# Designing an antibody Fv against acylphosphatase

The target is an acylphosphatase from Alphaproteobacteria.

Target sequence: MTNTEIKTYRLIIKGKVQNVGFRHWFSDLAISLGLNGYVQNKQSKDEVEAIVQGDMQSILSITEKSKTGPHLALVEGVIPSNIISNVKYSGFIVKYENN

Starting Fv, with each chain numbered sequentially: VH: EVQLVQSGAEVKKPGESLKISCKGSGYDIANLNIGWVRQMPGKGLEWMGLIDPEEGATEYSPSFQGQVTISADKSITTAYLQWSSLKASDTAMYYCARQKTYDDDSLDSWGQGTLVTVSS VL: DIVMTQTPLSSPVTLGQPASISCRSSQSFGGDTFDRFISWLQQRPGQPPRLLIYEASKRASGVPDRFSGSGAGTDFTLKISRVEAEDVGVYYCMQTLDKPVTFGGGTKVEIK

Predicted starting complex, target first:
């Protein structure tokens, strides 16, 4: 099967997930899965937000792997939301605290 | 509490245009998606599409893409469903519904419905 | 599109007895994280649909505790522990995981 529909999801990842390499780990995984979007720390120190855009299989995969995260993370939950977006992302980026 | 109030019943002829409305009330209804659901007489529920009123982004069921237009006016907290040329097969009850919360896509607030009858 | 198949189509029930409604999805939801996108609606005669259960198992506000939801993967169940006259109507499961949003075909609960 080729030509899968593009979906956009927001993931809220909760736990000890900031300052543990989570955003770079996530970004590397997203790129390897062909997902576009971004990842950023939330103002709440226990949350990371990601927007992932791509095929449903890849979104399911990154969501499942985010339950564990990189070895220094202690993930307590992953909350996906299916969202509408007019934005078409090109590539996957890490957003830093000043955005 | 959140309430969705739809425009009144319509009796139309094939080929006529129609725009029905769904007005939200309640302080916290901005920024939540509004969907439209069709129920043909004696039949089940069919999702037609939805709109993010803040960004104006829409998504349609493939069955309804090109058949209807979903729009919103966030300044008056109102979503719309419109046809440019009605068909007899458009005779149905039409509901608007709103997502439960920012993080929950369940449809928990439903309008009372707008009955649209299209006959020659 | 994810197809939601409800059984039975009609559930005539003696007043005070339990009812059980099944909903099966055409695709696995990919683990327990995504089962949260299953909801159940009640539509009483002549009324709009009403949310009963969200996130597969959580009761919406004002819903009596005789209603319960369960399930995972592809199989989800709505149970009414003791059917009352006011429970007559059509029940729909709904998935919001993937667009288009889809509903089950409905189960008519009626008193026999």
């Amino acid at each position: 099967m080729t030509n899968t529909e593009i979906k956009t999801y927001r993931l809220i990842i909760k736990g000890k997930v900031q300052n543990v390499g989570f955003r770079h780990w996530f970004s590397d995984l997203a790129i390897s899965l062909g997902l576009n979007g971004y990842v950023q720390n939330k103002q709440s120190k226990d949350e990371v937000e990601a927007i992932v855009q791509g095929d449903m299989q890849s979104i399911l995969s990154i969501t499942e792997k985010s339950k564990t995260g990189p070895h220094l993370a202690l993930v307590e939950g992953v909350i996906p939301s299916n969202i509408i977006s007019n934005v078409k992302y090109s590539g996957f980026i890490v957003k830093y605290e000043n955005n | 509490e959140v309430q969705l109030v739809q425009s009144g019943a319509e009796v139309k002829k094939p080929g006529e245009s129609l725009k029905i409305s769904c007005k939200g009330s309640g302080y916290d209804i901005a920024n939540l998606n509004i969907g439209w659901v069709r129920q043909m007489p004696g039949k089940g529920l069919e999702w037609m599409g939805l709109i993010d009123p803040e960004e104006g982004a829409t998504e349609y069921s493939p069955s309804f893409q090109g058949q209807v237009t979903i729009s919103a006016d966030k300044s008056i907290t109102t979503a719309y469903l419109q046809w440019s040329s009605l068909k007899a097969s458009d005779t149905a009850m039409y509901y608007c519904a709103r997502q439960k919360t920012y993080d929950d896509d369940s449809l928990d607030s439903w309008g009372q419905g707008t009955l649209v009858t299209v006959s020659s | 599109d994810i197809v939601m198949t409800q059984t039975p189509l009609s559930s005539p029930v003696t007043l005070g007895q339990p009812a059980s409604i099944s909903c099966r999805s055409s695709q696995s939801f990919g683990g327990d994280t995504f089962d949260r996108f299953i909801s159940w609606l009640q539509q009483r005669p002549g009324q709009p649909p009403r949310l009963l259960i969200y996130e597969a198992s959580k009761r919406a506000s004002g819903v009596p505790d005789r209603f319960s939801g369960s399930g995972a993967g592809t199989d989800f169940t709505l149970k009414i522990s003791r059917v009352e006259a006011e429970d007559v109507g059509v029940y729909y499961c709904m998935q919001t995981l993937d667009k288009p949003v889809t509903f089950g075909g409905g189960t008519k609960v009626e008193i026999k």

Every structure here, and every gain, loss or tie, is a computational estimate rather than a measurement.

1. What happens with light F34L and R36L, both in CDR-L1? The design comes out behind the start in the prediction and is set aside. Originally, light F34 rests against target L60, T63 and P80, while light R36 touches P80 and hydrogen-bonds to its backbone. The leucine variant cannot be placed reliably on the target, so losing those contacts is only a possible explanation.

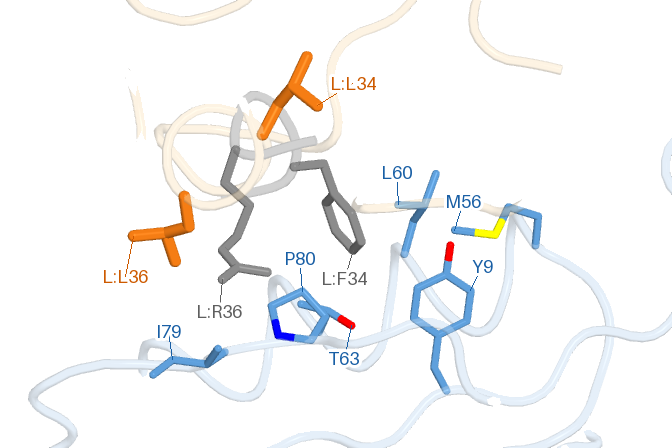
Light F34L and R36L near target L60, T63 and P80, with old side chains gray, new ones orange and target residues blue. Throughout, dashed lines are the polar contacts of just the one model drawn; some don't hold up in repeat predictions, and the text doesn't count them.

2. How does heavy T101V fare in CDR-H3? It is predicted to strengthen binding, and this becomes the working design. Threonine has no stable contact, whereas valine meets target I84. Neighboring heavy Y102 gains contacts with target S81 and I83 but stops packing against R10. Replacing a hydroxyl with a methyl probably suits these nonpolar isoleucines.

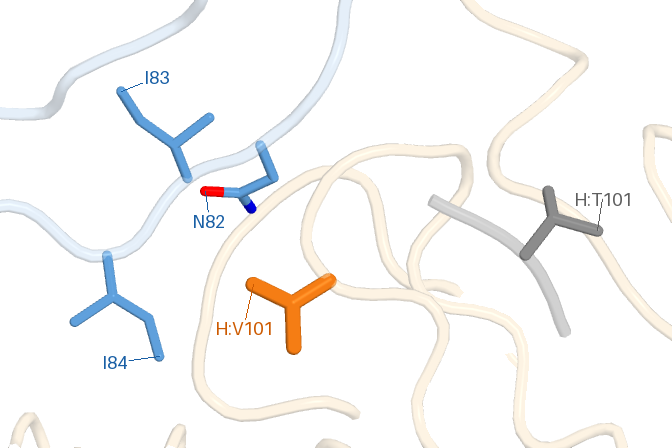
Heavy T101V near target I83 and I84, with the old binder overlaid on the new pose.

3. What does light K99Y do in CDR-L3? The modelled interface improves, and the change is kept. Lysine only grazes target K7 and N82, while tyrosine lies against N82 and I84. Its broad ring plausibly covers this surface better than a flexible, charged chain, even though heavy L50 and V101 lose their contacts with target I84.

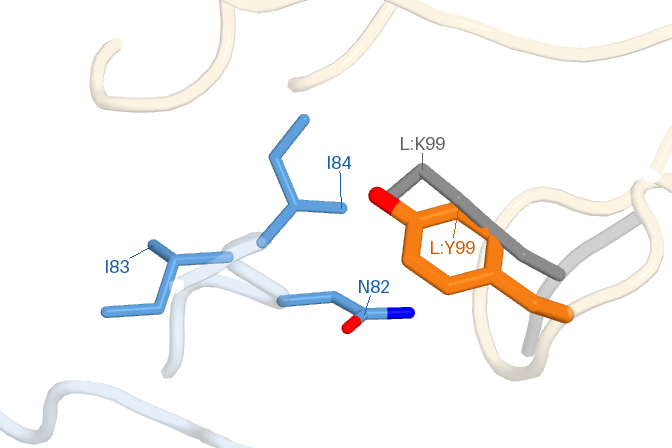
Light K99Y beside target N82, I83 and I84.

4. What about heavy G56S in CDR-H2 with light L97F in CDR-L3? Predicted binding is about the same, so neither is adopted. Heavy position 56 skims target N86 either way. Light F97 adds packing against target M56 and L60 and retains the backbone hydrogen bond to Y9, but loses the one to N82. Gain and loss may cancel.

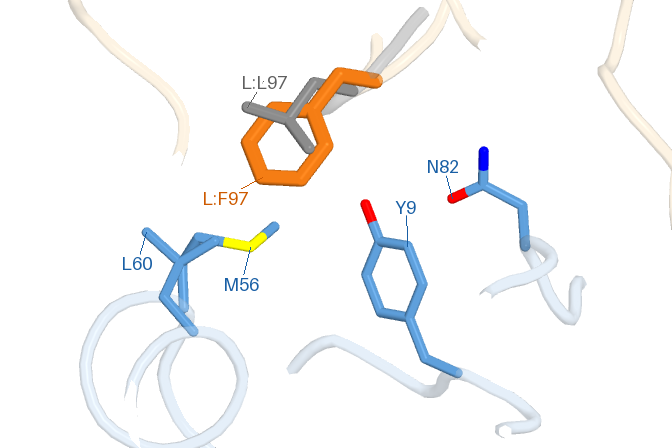
Light L97F among target Y9, M56, L60 and N82.

5. Does the extra carbon of heavy V101I matter? Yes, the design is a poorer predicted binder, and valine stays. Valine now packs against target I83; isoleucine instead makes a backbone hydrogen bond to S81. Light T96 also loses its backbone bond to target N82, suggesting that the larger side chain disturbs the surrounding fit.

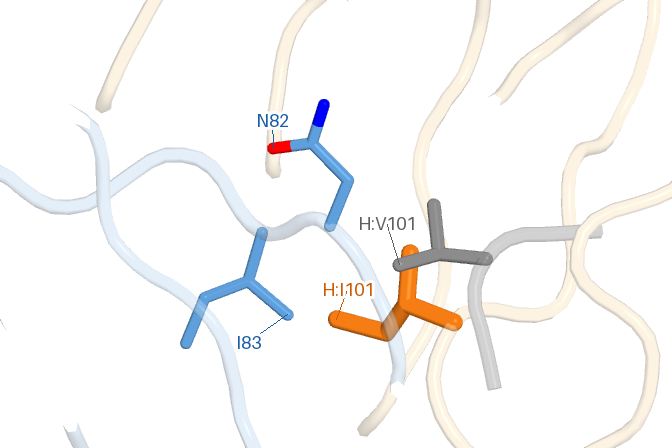
Heavy V101I beside target N82 and I83.

6. How do light F34L and R36L behave in the current working design? The pair scores far below it and is dropped. Light L34 makes none of phenylalanine's steady contacts with target L60, T63 and P80. Light L36 still touches target P80 but cannot supply arginine's hydrogen bond. Either loss could be responsible, since the changes come together.

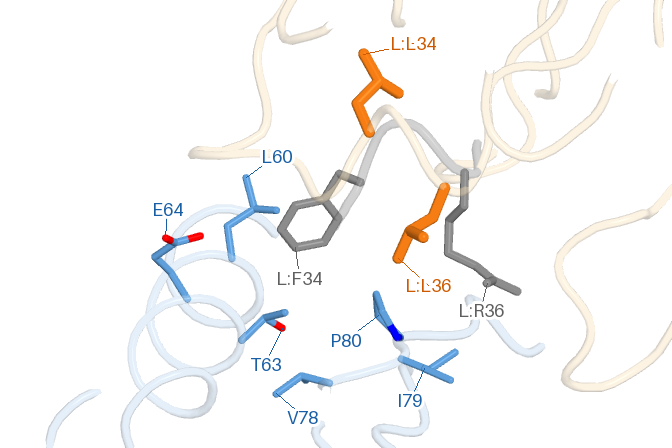
Light F34L and R36L with target L60, T63 and P80.

7. What if light Y99L replaces the ring with a branched chain? The modelled interface deteriorates sharply, so tyrosine remains. Leucine only brushes target K7, N82 and I84, where tyrosine sits firmly against the last two. Heavy D52 and A57 lose contacts too. Being hydrophobic is apparently not enough here.

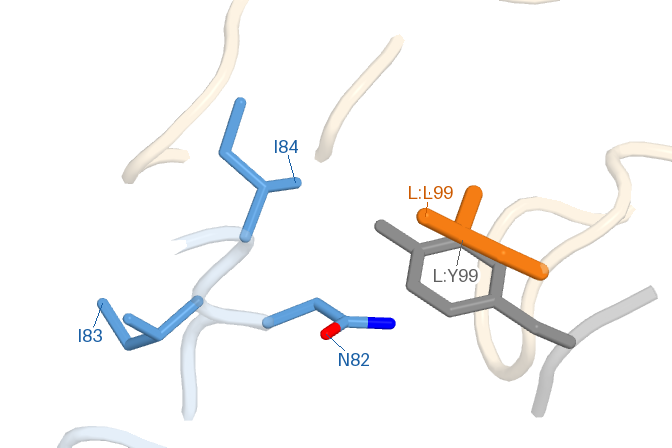
Light Y99L near target N82, I83 and I84.

8. And light Y99F, which removes only the hydroxyl? This is predicted to weaken binding and is not kept. Phenylalanine still covers target N82 and I84, which may explain why it costs less than leucine. The hydroxyl seems to contribute, although the contacts at this position do not show how.

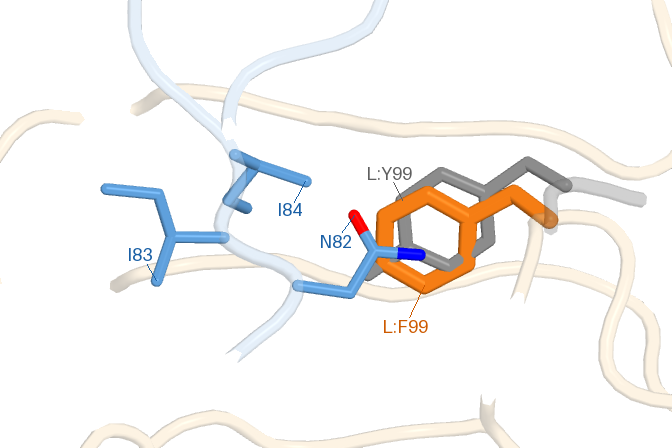
Light Y99F alongside target N82, I83 and I84.

9. What follows from heavy Y102F in CDR-H3? It scores below the working design, which stands. Both rings lie against target R10 and I83, so the local contacts offer no explanation. The cost may be indirect: light T96 loses its backbone bond to target N82, and light D98 its packing against target K7.

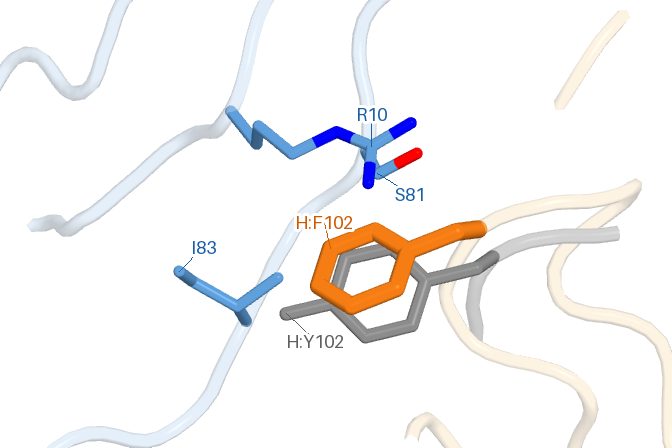
Heavy Y102F with target R10, S81 and I83.

10. How does the smaller, polar heavy Y102N compare? It comes out behind in the prediction, and tyrosine is retained. Asparagine touches and hydrogen-bonds to target R10 but no longer reaches I83. The new bond apparently cannot replace what the full tyrosine provides.

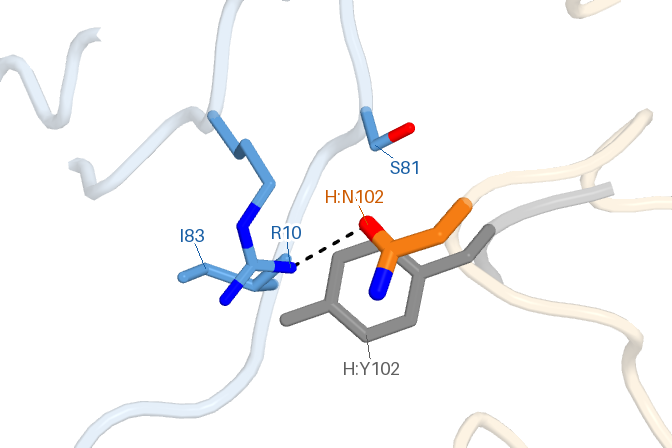
Heavy Y102N near target R10, S81 and I83.

11. What does an aromatic ring bring in heavy V101Y? The design is a far poorer predicted binder and is discarded. Tyrosine meets target I83 just as valine does, and no contact disappears, so the contacts leave the drop unexplained. Taken with isoleucine, it suggests limited room at this position.

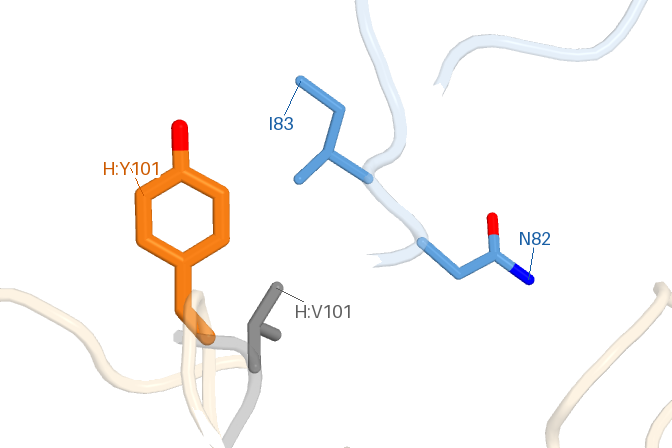
Heavy V101Y beside target N82 and I83.

12. What is the effect of heavy N33Y in CDR-H1? The modelled interface improves greatly, giving a new working design. Asparagine scarcely reaches target I84. Tyrosine packs against both I83 and I84 and hydrogen-bonds to the I84 backbone, while heavy L50 regains contact with that residue. A ring with a polar tip seems well matched to nonpolar side chains beside an accessible backbone.

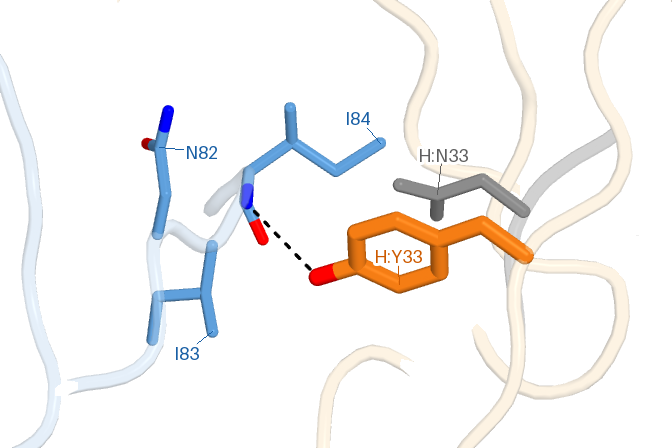
Heavy N33Y with target N82, I83 and I84.

13. Where does pairing heavy L50I in CDR-H2 with light R36M lead? The prediction is roughly level, and the working design is unchanged. Heavy I50 largely withdraws from target I84, and light M36 keeps the packing against target P80 without the hydrogen bond. CDR-L1 contacts also shift, with light F29 replacing light F34 against target L60, which may offset the losses.

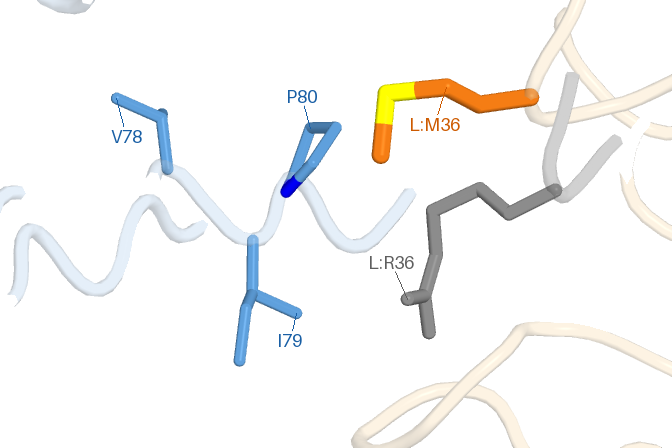
Light R36M beside target V78, I79 and P80.

14. How does light Y99L fare with heavy Y33 present? It is predicted to weaken binding severely and is rejected. By now light Y99 hydrogen-bonds to the target N82 backbone besides packing against N82 and I84. Leucine keeps the N82 packing and a backbone bond to target K7, but loses the rest. Heavy Y33 and Y102 also lose target I83, suggesting that light Y99 supports the wider interface.

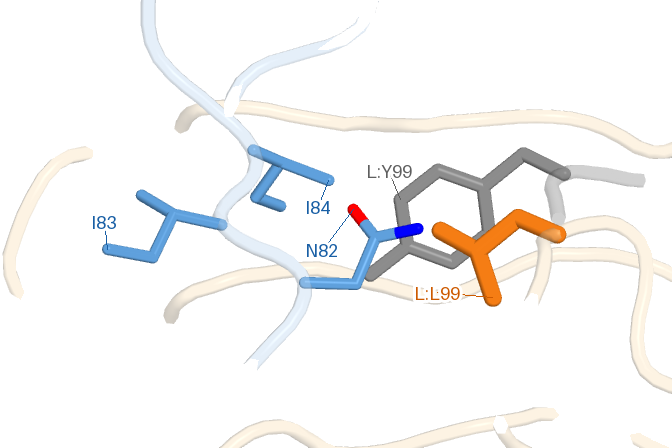
Light Y99L next to target N82, I83 and I84.

15. What comes of light G31K and D35L in CDR-L1? The design comes out ahead in the prediction, and both changes are kept. Light G31 has only a glancing contact with target E64, while light D35 and both replacements have no steady contact, so direct contacts do not explain the gain. A more positive loop might suit the acidic target E64, but neither change can be credited alone.

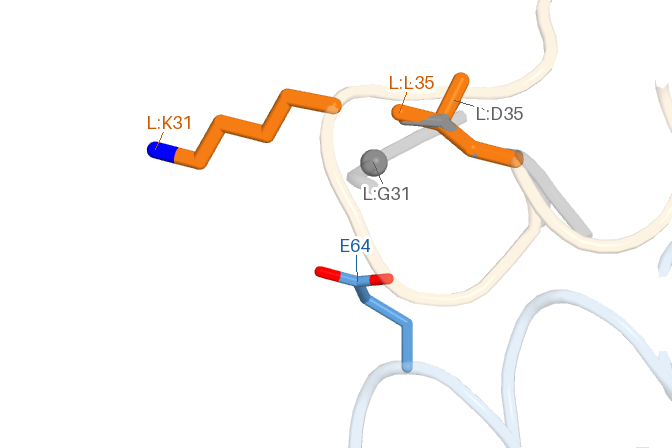
Light G31K and D35L with target E64.

The best design overall is design 15, a far better predicted binder than the start. It carries heavy N33Y and T101V with light G31K, D35L and K99Y.

Final sequence: VH: EVQLVQSGAEVKKPGESLKISCKGSGYDIANLYIGWVRQMPGKGLEWMGLIDPEEGATEYSPSFQGQVTISADKSITTAYLQWSSLKASDTAMYYCARQKVYDDDSLDSWGQGTLVTVSS VL: DIVMTQTPLSSPVTLGQPASISCRSSQSFGKDTFLRFISWLQQRPGQPPRLLIYEASKRASGVPDRFSGSGAGTDFTLKISRVEAEDVGVYYCMQTLDYPVTFGGGTKVEIK

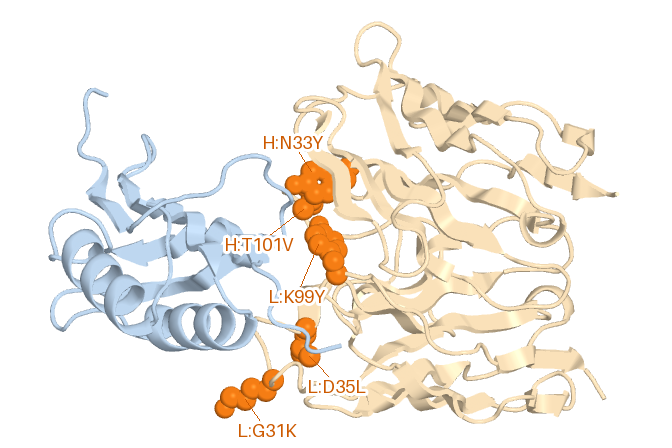
The final complex, with the target pale blue, the binder pale orange and side chains that differ from the start as orange spheres.

What does this target want from a binder? The predictions favor covering target S81 through I84 with nonpolar packing and hydrogen bonds to its backbone. Tyrosines at heavy 33 and light 99 supply both. Heavy 102 also does best as tyrosine, spanning target R10 and I83, while heavy 101 favors the compact, nonpolar valine.

Around this core, the favored model sets light F34 against target L60, T63 and P80, with a long side chain, arginine or possibly methionine, at light 36. Acidic light D32 and D98 form salt bridges with target K67 and K7, respectively, and the CDR-L3 backbone hydrogen-bonds to target K7, Y9 and N82.

The predictions argue against enlarging heavy V101, placing leucines at light 34 and 36 together, or trimming the tyrosines at light 99 and heavy 102, even by just a hydroxyl.